# Substitutions in a nanobody directed at a DUF1492 protein

The surface covered by the binder in these models was a largely helical patch of the DUF1492 domain-containing protein from Candidatus Pseudoruminococcus, whose sequence here may represent a single domain. The binder was a 117-residue nanobody, with binding loops CDR1, CDR2 and CDR3. All structures and binding effects were predicted by computation, and none was measured experimentally.

Target sequence: MTAKEYLMRIRNLDGFINAKIKEKSELEKQMTCLKSVQFGEKVKTSCSDNAQKTIDKIIDMRNEIDEEIDKLVDLKREVREKINRLSDNRFKSVLIDYYINGMTFDEIAEDIKYSRIHTIRIYGNALDVFEKMILNDIE

Starting nanobody: QVQLQESGGGLVEAGGSLRLSCLGSGLAPFLLSMGWFRQAPGKEREFVASIRFFGGSTNYADSVKGRFTISRDNAKNTVYLQMSSLKPEDTAVYYCAGKGFLGRIVWGQGTQVTVSS

Modelled complex:
Amino acid sequence: MTAKEYLMRIRNLDGFINAKIKEKSELEKQMTCLKSVQFGEKVKTSCSDNAQKTIDKIIDMRNEIDEEIDKLVDLKREVREKINRLSDNRFKSVLIDYYINGMTFDEIAEDIKYSRIHTIRIYGNALDVFEKMILNDIE
Amino acid sequence: QVQLQESGGGLVEAGGSLRLSCLGSGLAPFLLSMGWFRQAPGKEREFVASIRFFGGSTNYADSVKGRFTISRDNAKNTVYLQMSSLKPEDTAVYYCAGKGFLGRIVWGQGTQVTVSS
């Protein structure tokens, strides 16, 4: 496995984090509906009759989702800290923007005021330096 | 989160062989290396073997070189320790360990290996 392949897995974590946030939002909607039933308010017919036990289970599920999101965010933070150990500011910016912030090369090029082709060249050089750094730090 | 689960421990006669397995789940694909440590009763935990995920290089403790082999199946997120020519002094709880970017170590629950004379 190369450093590029590993960092691409990190870039792909945004999709998993977003999916977990959506799952949490759906649980919060269910809990709001169930609390309305519990207090005798008129609600959608899809609400559960066993509101309190169901609310407790939903709270547990929400807390588990929050813990999972926190661990994914912490993993991204660890990788960001490793990239920030590079000495060249252009290398740091391009790797963070691409792999951590999920930006396209066009967006990065606008931000750093270089051409797309030059931005991709900086990216390739940054990857090479980063790979050498993590190989020296392993173990 | 990373979870490591060992298996394959047991009782074996001196000169025998065992294969330990360590299954990684959750964020285990994001580890940079995995390895094995062991702890005999009343002793400190000691390094046995490791494998780096980048480049696949292996390291062994001098006490196990030539007898133990570490390997990895990336598709299964599993690391193996093939133990051969076992000696009574190899008796210990064997722990799987994984290491991430910032040097954090994750430990498995351990599996007992007992080598009878």

Residues were numbered sequentially along each chain, without an antibody numbering scheme. Each design was built from and compared with the parent sequence, meaning the best one found so far. The starting nanobody had no reliably predicted placement on the target.

## 1. Positions 30, 53 and 104

The first design combined F to M at position 30 (CDR1), F to V at position 53 (CDR2) and R to K at position 104 (CDR3), and was predicted to be damaging. Neither sequence docked convincingly, so contacts could not explain the difference. The parent sequence was kept.

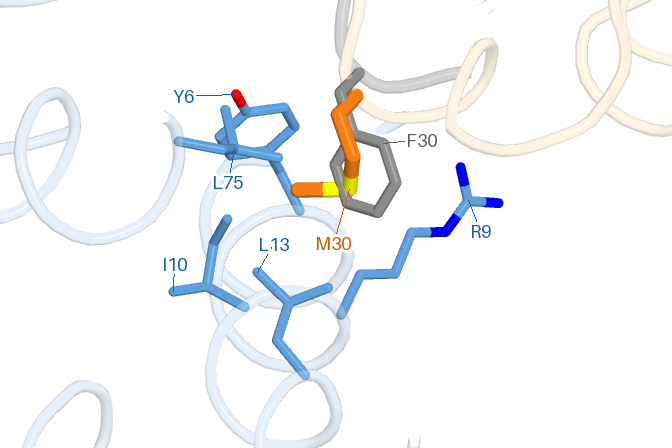
F to M at position 30 beside target Y6, R9, I10, L13 and L75, with the old side chain gray, the new one orange and target residues blue. These views use one predicted model apiece and draw its polar contacts as dashes; the text follows the consensus of the predictions, so the two can differ.

## 2. Position 27

With L to F at position 27 in CDR1, predicted affinity was lower. The substitution introduced a larger, aromatic side chain, but the binding geometry remained uncertain and offered no explanation. It was discarded.

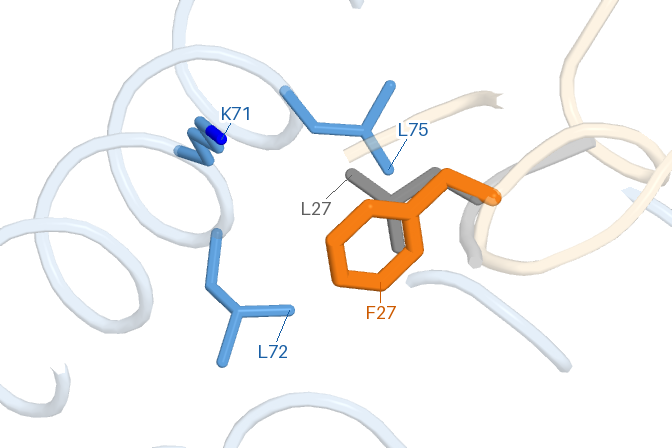
L to F at position 27, with target K71, L72 and L75.

## 3. Position 54

Changing F to I at position 54 in CDR2 greatly improved the modelled interface. A credible complex appeared, with binder I54 lying against target T2, A3, Y6 and I134. A compact, branched hydrocarbon probably suited this partly nonpolar site better than a broad ring. This design became the parent sequence.

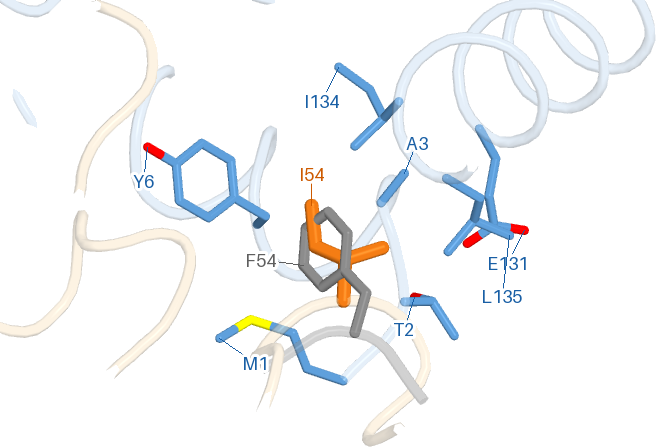
F to I at position 54 among target M1, T2, A3, Y6, E131, I134 and L135.

## 4. Position 30

The modelled interaction got weaker with W in place of F, that is, F to W at position 30. Binder F30 had made a backbone hydrogen bond to target Y6 and rested against R9, I10, L13 and L75. The variant could not be placed reliably, suggesting that the larger ring was hard to accommodate with the rest of the loops unchanged. F30 stayed.

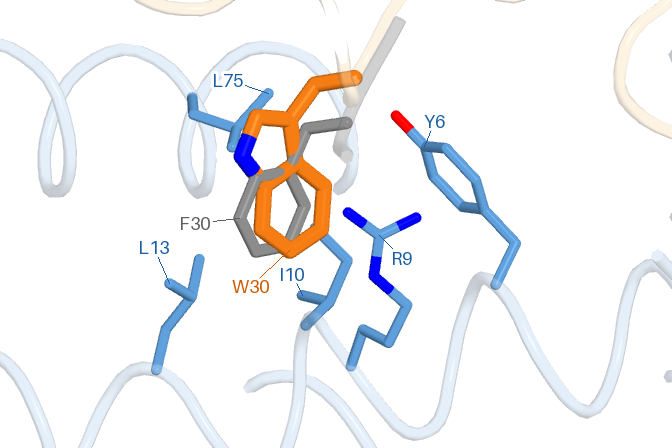
F to W at position 30, with target Y6, R9, I10, L13 and L75.

## 5. Positions 30, 32 and 101

Together, F to W at position 30, L to V at position 32 and F to L at position 101 were predicted to be advantageous. Binder W30 kept the backbone hydrogen bond to target Y6 and packed against Y6, R9, I10 and L75, though not L13. Binder V32 added target I138 to the Y6 contact made by L32. In CDR3, L101 preserved the packing of F101 against target Y6, V79, K82 and I134 and gained a backbone hydrogen bond to K82.

Binder L102 also reached target K82, while binder Q1 lost target K71 and binder R104 lost its salt bridge to target E78. Since W30 alone had been unfavorable, the smaller side chains at 32 and 101 may have made room for it, although their contributions were not separated. All three substitutions entered the parent sequence.

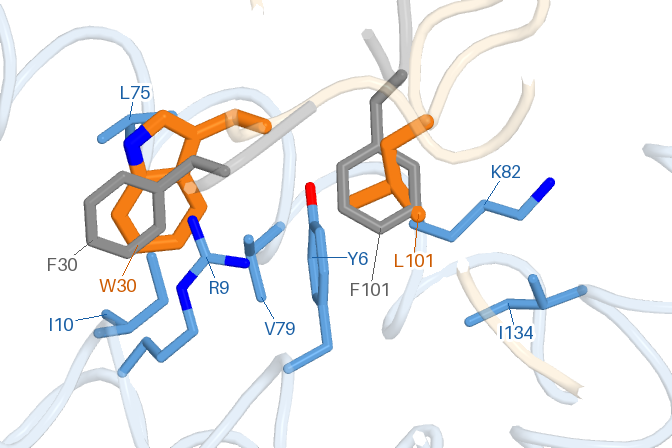
F to L at position 101 and F to W at position 30, with target Y6, R9, I10, L75, V79, K82 and I134.

## 6. Position 54

Predicted affinity was much lower after I to R at position 54. Binder I54 had packed against target A3, Y6 and I134, whereas the variant had no dependable placement. A long, charged side chain was probably ill suited to these largely nonpolar neighbors. I54 was retained.

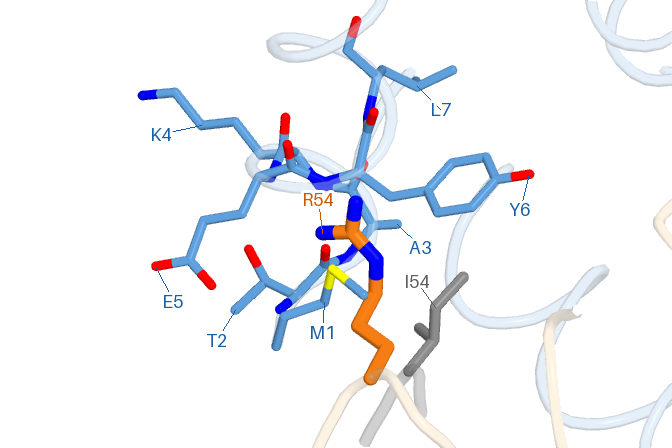
I to R at position 54, overlaid on the earlier design's pose, with target M1, T2, A3, K4, E5, Y6 and L7.

## 7. Position 102

Substituting L to R at position 102 in CDR3 was predicted to be severely damaging. Binder L102 had lain against target E78, E81 and K82, and with arginine no convincing complex formed. The glutamates might seem to invite a positive charge, but leucine probably fitted against the hydrocarbon portions of these side chains in a way arginine could not. The change was rejected.

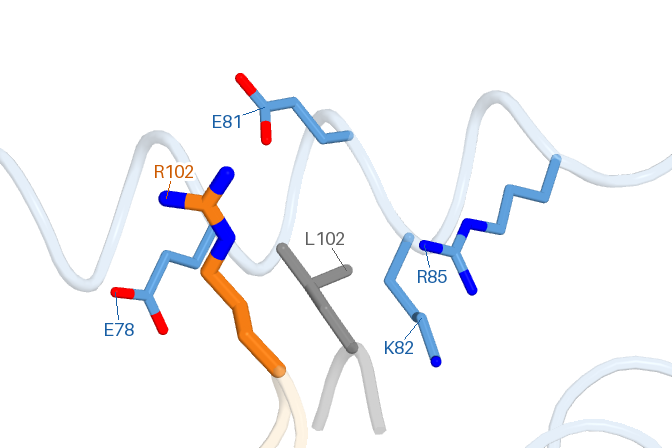
L to R at position 102, with target E78, E81, K82 and R85.

## 8. Position 31

The modelled interface deteriorated sharply with L to P at position 31 in CDR1. Binder L31 had only grazed target Y6, so lost contact hardly explained why the placement became uncertain. Proline restricts the backbone and lacks an amide hydrogen, and may have distorted the loop beside binder W30. Leucine was kept.

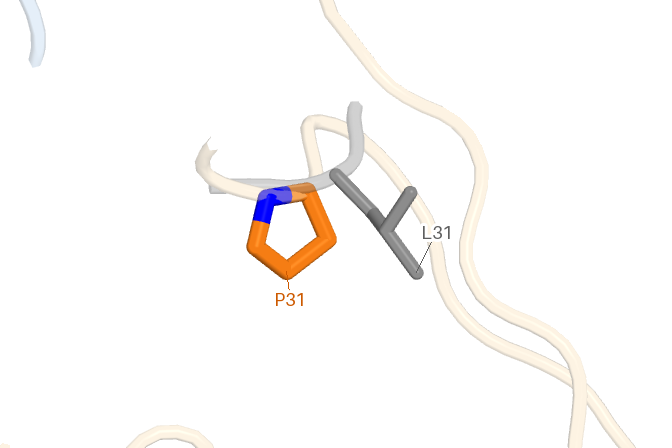
L to P at position 31, with no target residue near enough to be drawn.

## 9. Position 52

For R to K at position 52 in CDR2, predicted affinity was higher. Binder R52 had packed against target I138; K52 contacted both I138 and the terminal E139, while binder I54 lost contact with target A3. The slimmer lysine may have fitted better beside this acidic chain end, although no salt bridge was seen. K52 joined the parent sequence.

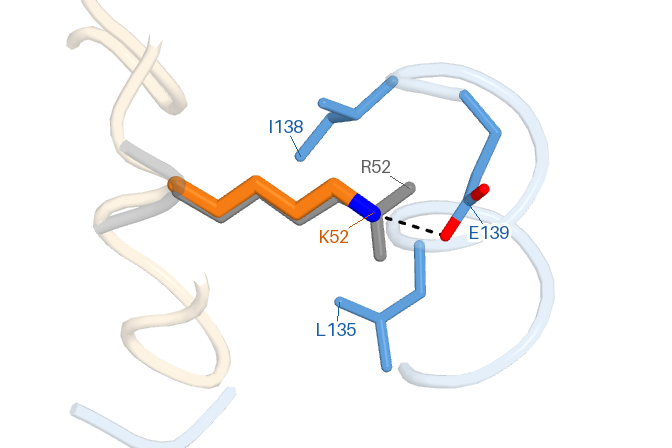
R to K at position 52, with target L135, I138 and E139.

## 10. Position 101

With L to D at position 101, the modelled interaction got far weaker. Binder L101 had nestled among target Y6, V79, K82 and I134, and the variant could not be docked with confidence. Burying a carboxylate among mostly hydrophobic groups probably cost more than the nearby lysine could repay. L101 remained.

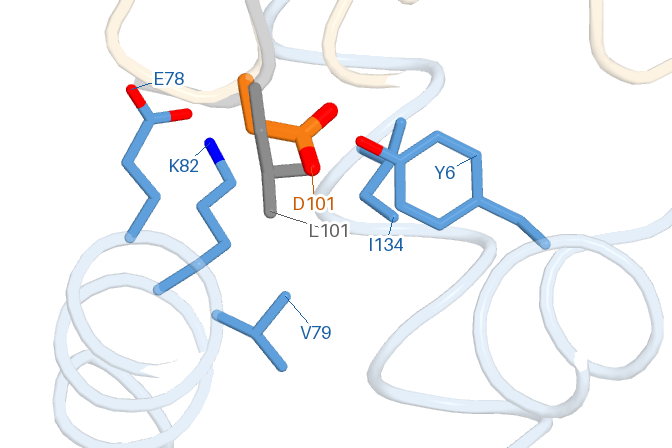
L to D at position 101, overlaid on the earlier design's pose, with target Y6, E78, V79, K82 and I134.

## 11. Positions 53, 57 and 100

F to A at position 53, S to G at position 57 and G to K at position 100 were predicted to be tolerated, with little net change. Binder A53 kept the main-chain hydrogen bond that F53 made to target M1, and position 57 in CDR2 had no persistent contact either way. In CDR3, K100 formed a salt bridge to target E78 where glycine had made no lasting contact.

Binder I54 also gained target T2 and A3, and binder K99 hydrogen-bonded to the backbone of target I138. These additions brought no overall gain, and the parent sequence stood.

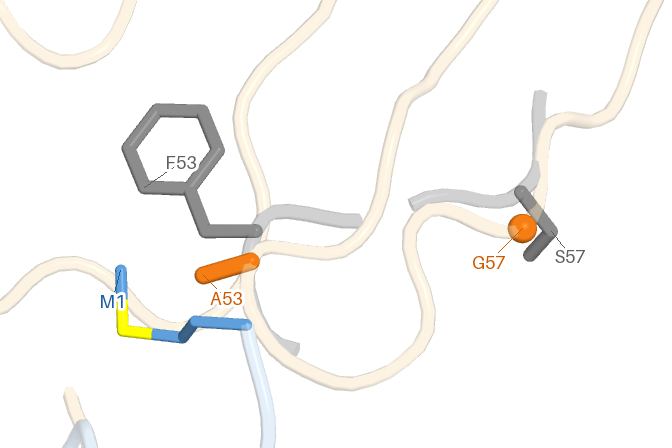
F to A at position 53 and S to G at position 57, with target M1.

## 12. Positions 30, 54 and 101

Combining W to V at position 30, I to R at position 54 and L to I at position 101 made predicted affinity much lower. All three original side chains had packed against target Y6, and the variant lacked a reliable placement. Arginine at 54 had been very damaging by itself and could have accounted for this, leaving the other two substitutions unresolved. None was adopted.

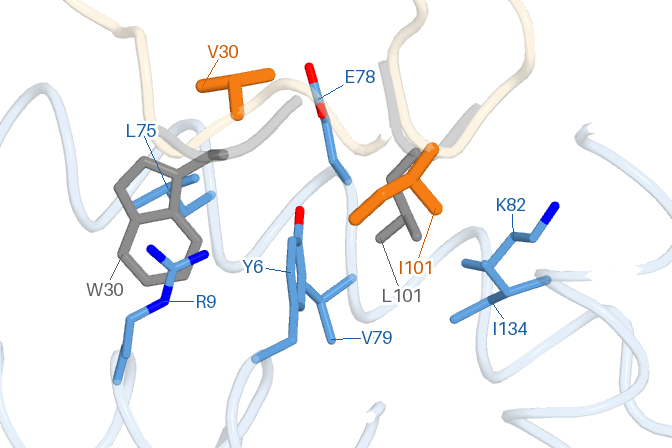
L to I at position 101 and W to V at position 30, overlaid on the earlier design's pose, with target Y6, R9, L75, E78, V79, K82 and I134.

## 13. Position 53

On its own, F to A at position 53 caused the modelled interface to deteriorate greatly. The nanobody shifted, and the main-chain hydrogen bond to target M1 gave way to a glancing contact. Alanine had supported that bond in design 11, so the ring may have steadied the loop in a way that the accompanying substitutions there compensated for. F53 was retained.

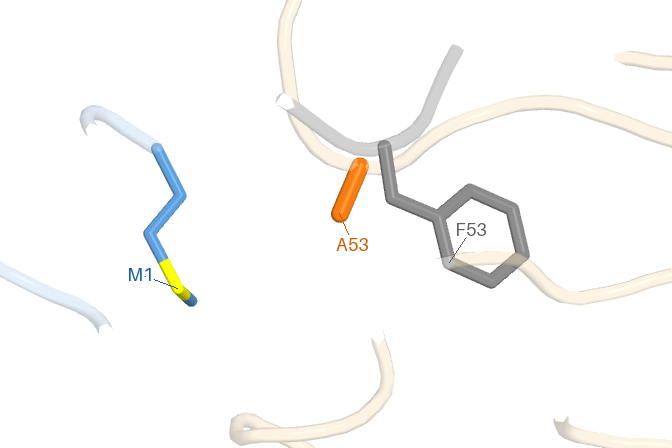
F to A at position 53, with target M1.

## 14. Positions 29, 31 and 99

The modelled interaction got weaker when P to Y at position 29, L to Y at position 31 and K to T at position 99 were combined. Binder Y29 in CDR1 kept proline's backbone hydrogen bond to target R9 and added packing and further hydrogen bonding there. Binder Y31, like leucine, only brushed target Y6, and T99 lost lysine's light contacts with target D137 and I138. Binder R72 also approached target R9, a possible source of repulsion. No single cause was isolated, and the design was dropped.

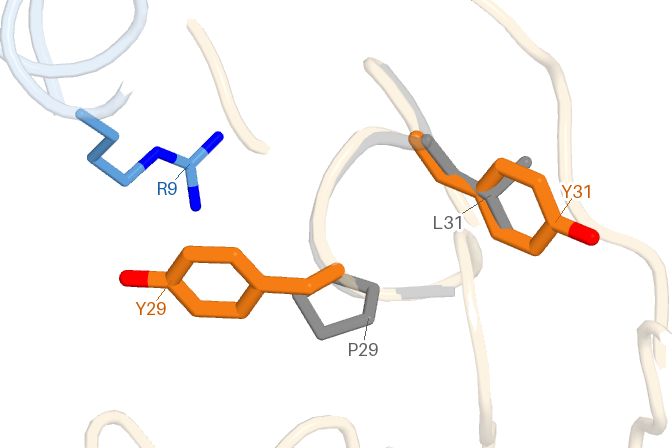
P to Y at position 29 and L to Y at position 31, with target R9.

## 15. Position 99

K to Y at position 99 in CDR3 was predicted to be damaging. Tyrosine lost the marginal contacts with target D137 and I138, although binder S33 gained packing against I138. Removing a positive charge near the target's acidic end may have mattered, which would also fit design 14. K99 stayed.

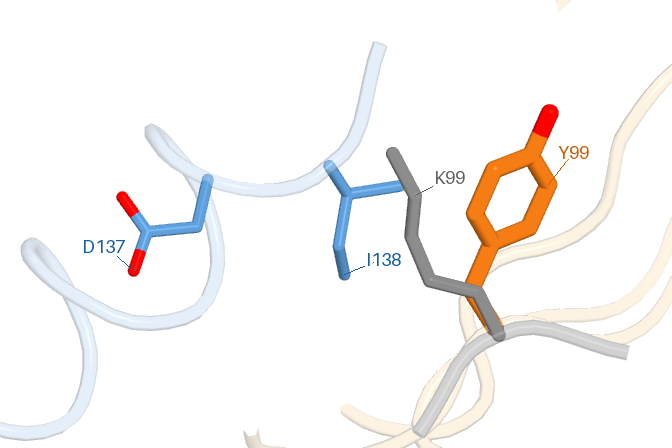
K to Y at position 99, with target D137 and I138.

## 16. Position 100

Predicted affinity was essentially unchanged by G to K at position 100. As in design 11, lysine added a salt bridge to target E78, and binder K99 hydrogen-bonded to the backbone of target I138. The cost of stripping water from these groups may have offset their attraction. The parent sequence was kept.

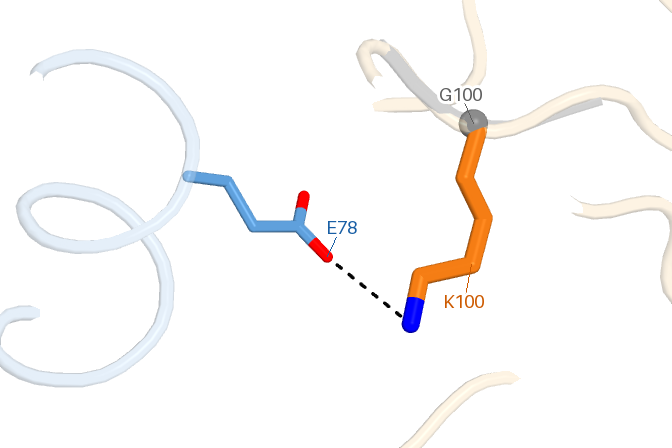
G to K at position 100, with target E78.

## 17. Position 102

With L to Y at position 102, the modelled interface deteriorated severely. Leucine had packed against target E78, E81 and K82, but the tyrosine variant had no trustworthy placement. Taken with the arginine result, this suggested a site suited to a modest aliphatic side chain over larger, more polar ones. L102 was retained.

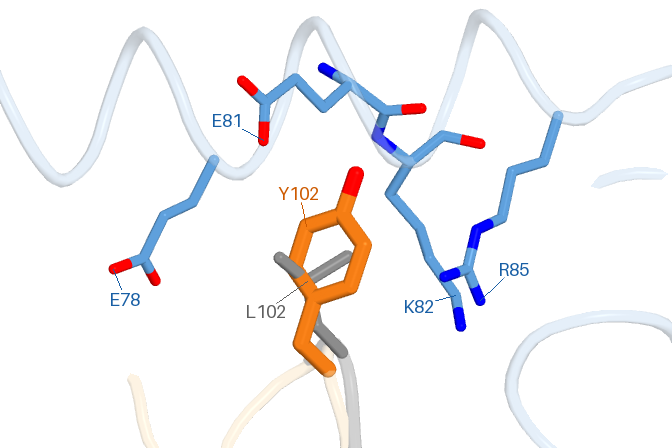
L to Y at position 102, with target E78, E81, K82 and R85.

## What the predictions favored

The best sequence was design 9, which differed from the start by W30, V32, K52, I54 and L101. Its modelled interaction was far stronger than the starting one, although the interface was predicted with only moderate confidence.

Final nanobody: QVQLQESGGGLVEAGGSLRLSCLGSGLAPWLVSMGWFRQAPGKEREFVASIKFIGGSTNYADSVKGRFTISRDNAKNTVYLQMSSLKPEDTAVYYCAGKGLLGRIVWGQGTQVTVSS

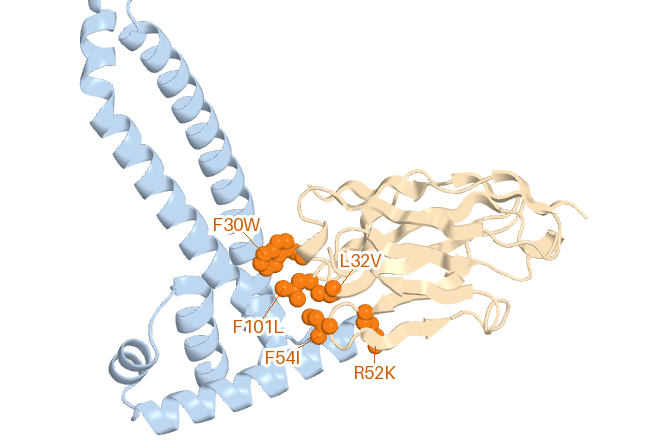
The whole final complex, with the target pale blue, the binder pale orange and side chains that differ from the start as orange spheres.

The predictions favored a hydrophobic center around target Y6 and I134. Binder I54 and L101 supplied aliphatic side chains there, alongside V32 and the aromatic W30, which was favorable only in company with V32 and L101. Binder L27 covered target K71 and L75, L102 lay against target E78, E81 and K82, and lysine was preferred to arginine at 52, beside target I138 and E139. Backbone hydrogen bonds linked binder P29 to target R9, binder W30 to target Y6, binder F53 and G55 to target M1, and binder L101 to target K82.

The models disfavored arginine at 54, aspartate at 101, arginine or tyrosine at 102, proline at 31, tyrosine at 99 and alanine alone at 53. An extra salt bridge to target E78 brought no predicted gain. Above all, they favored well-fitted nonpolar side chains at binder positions 54, 101 and 102.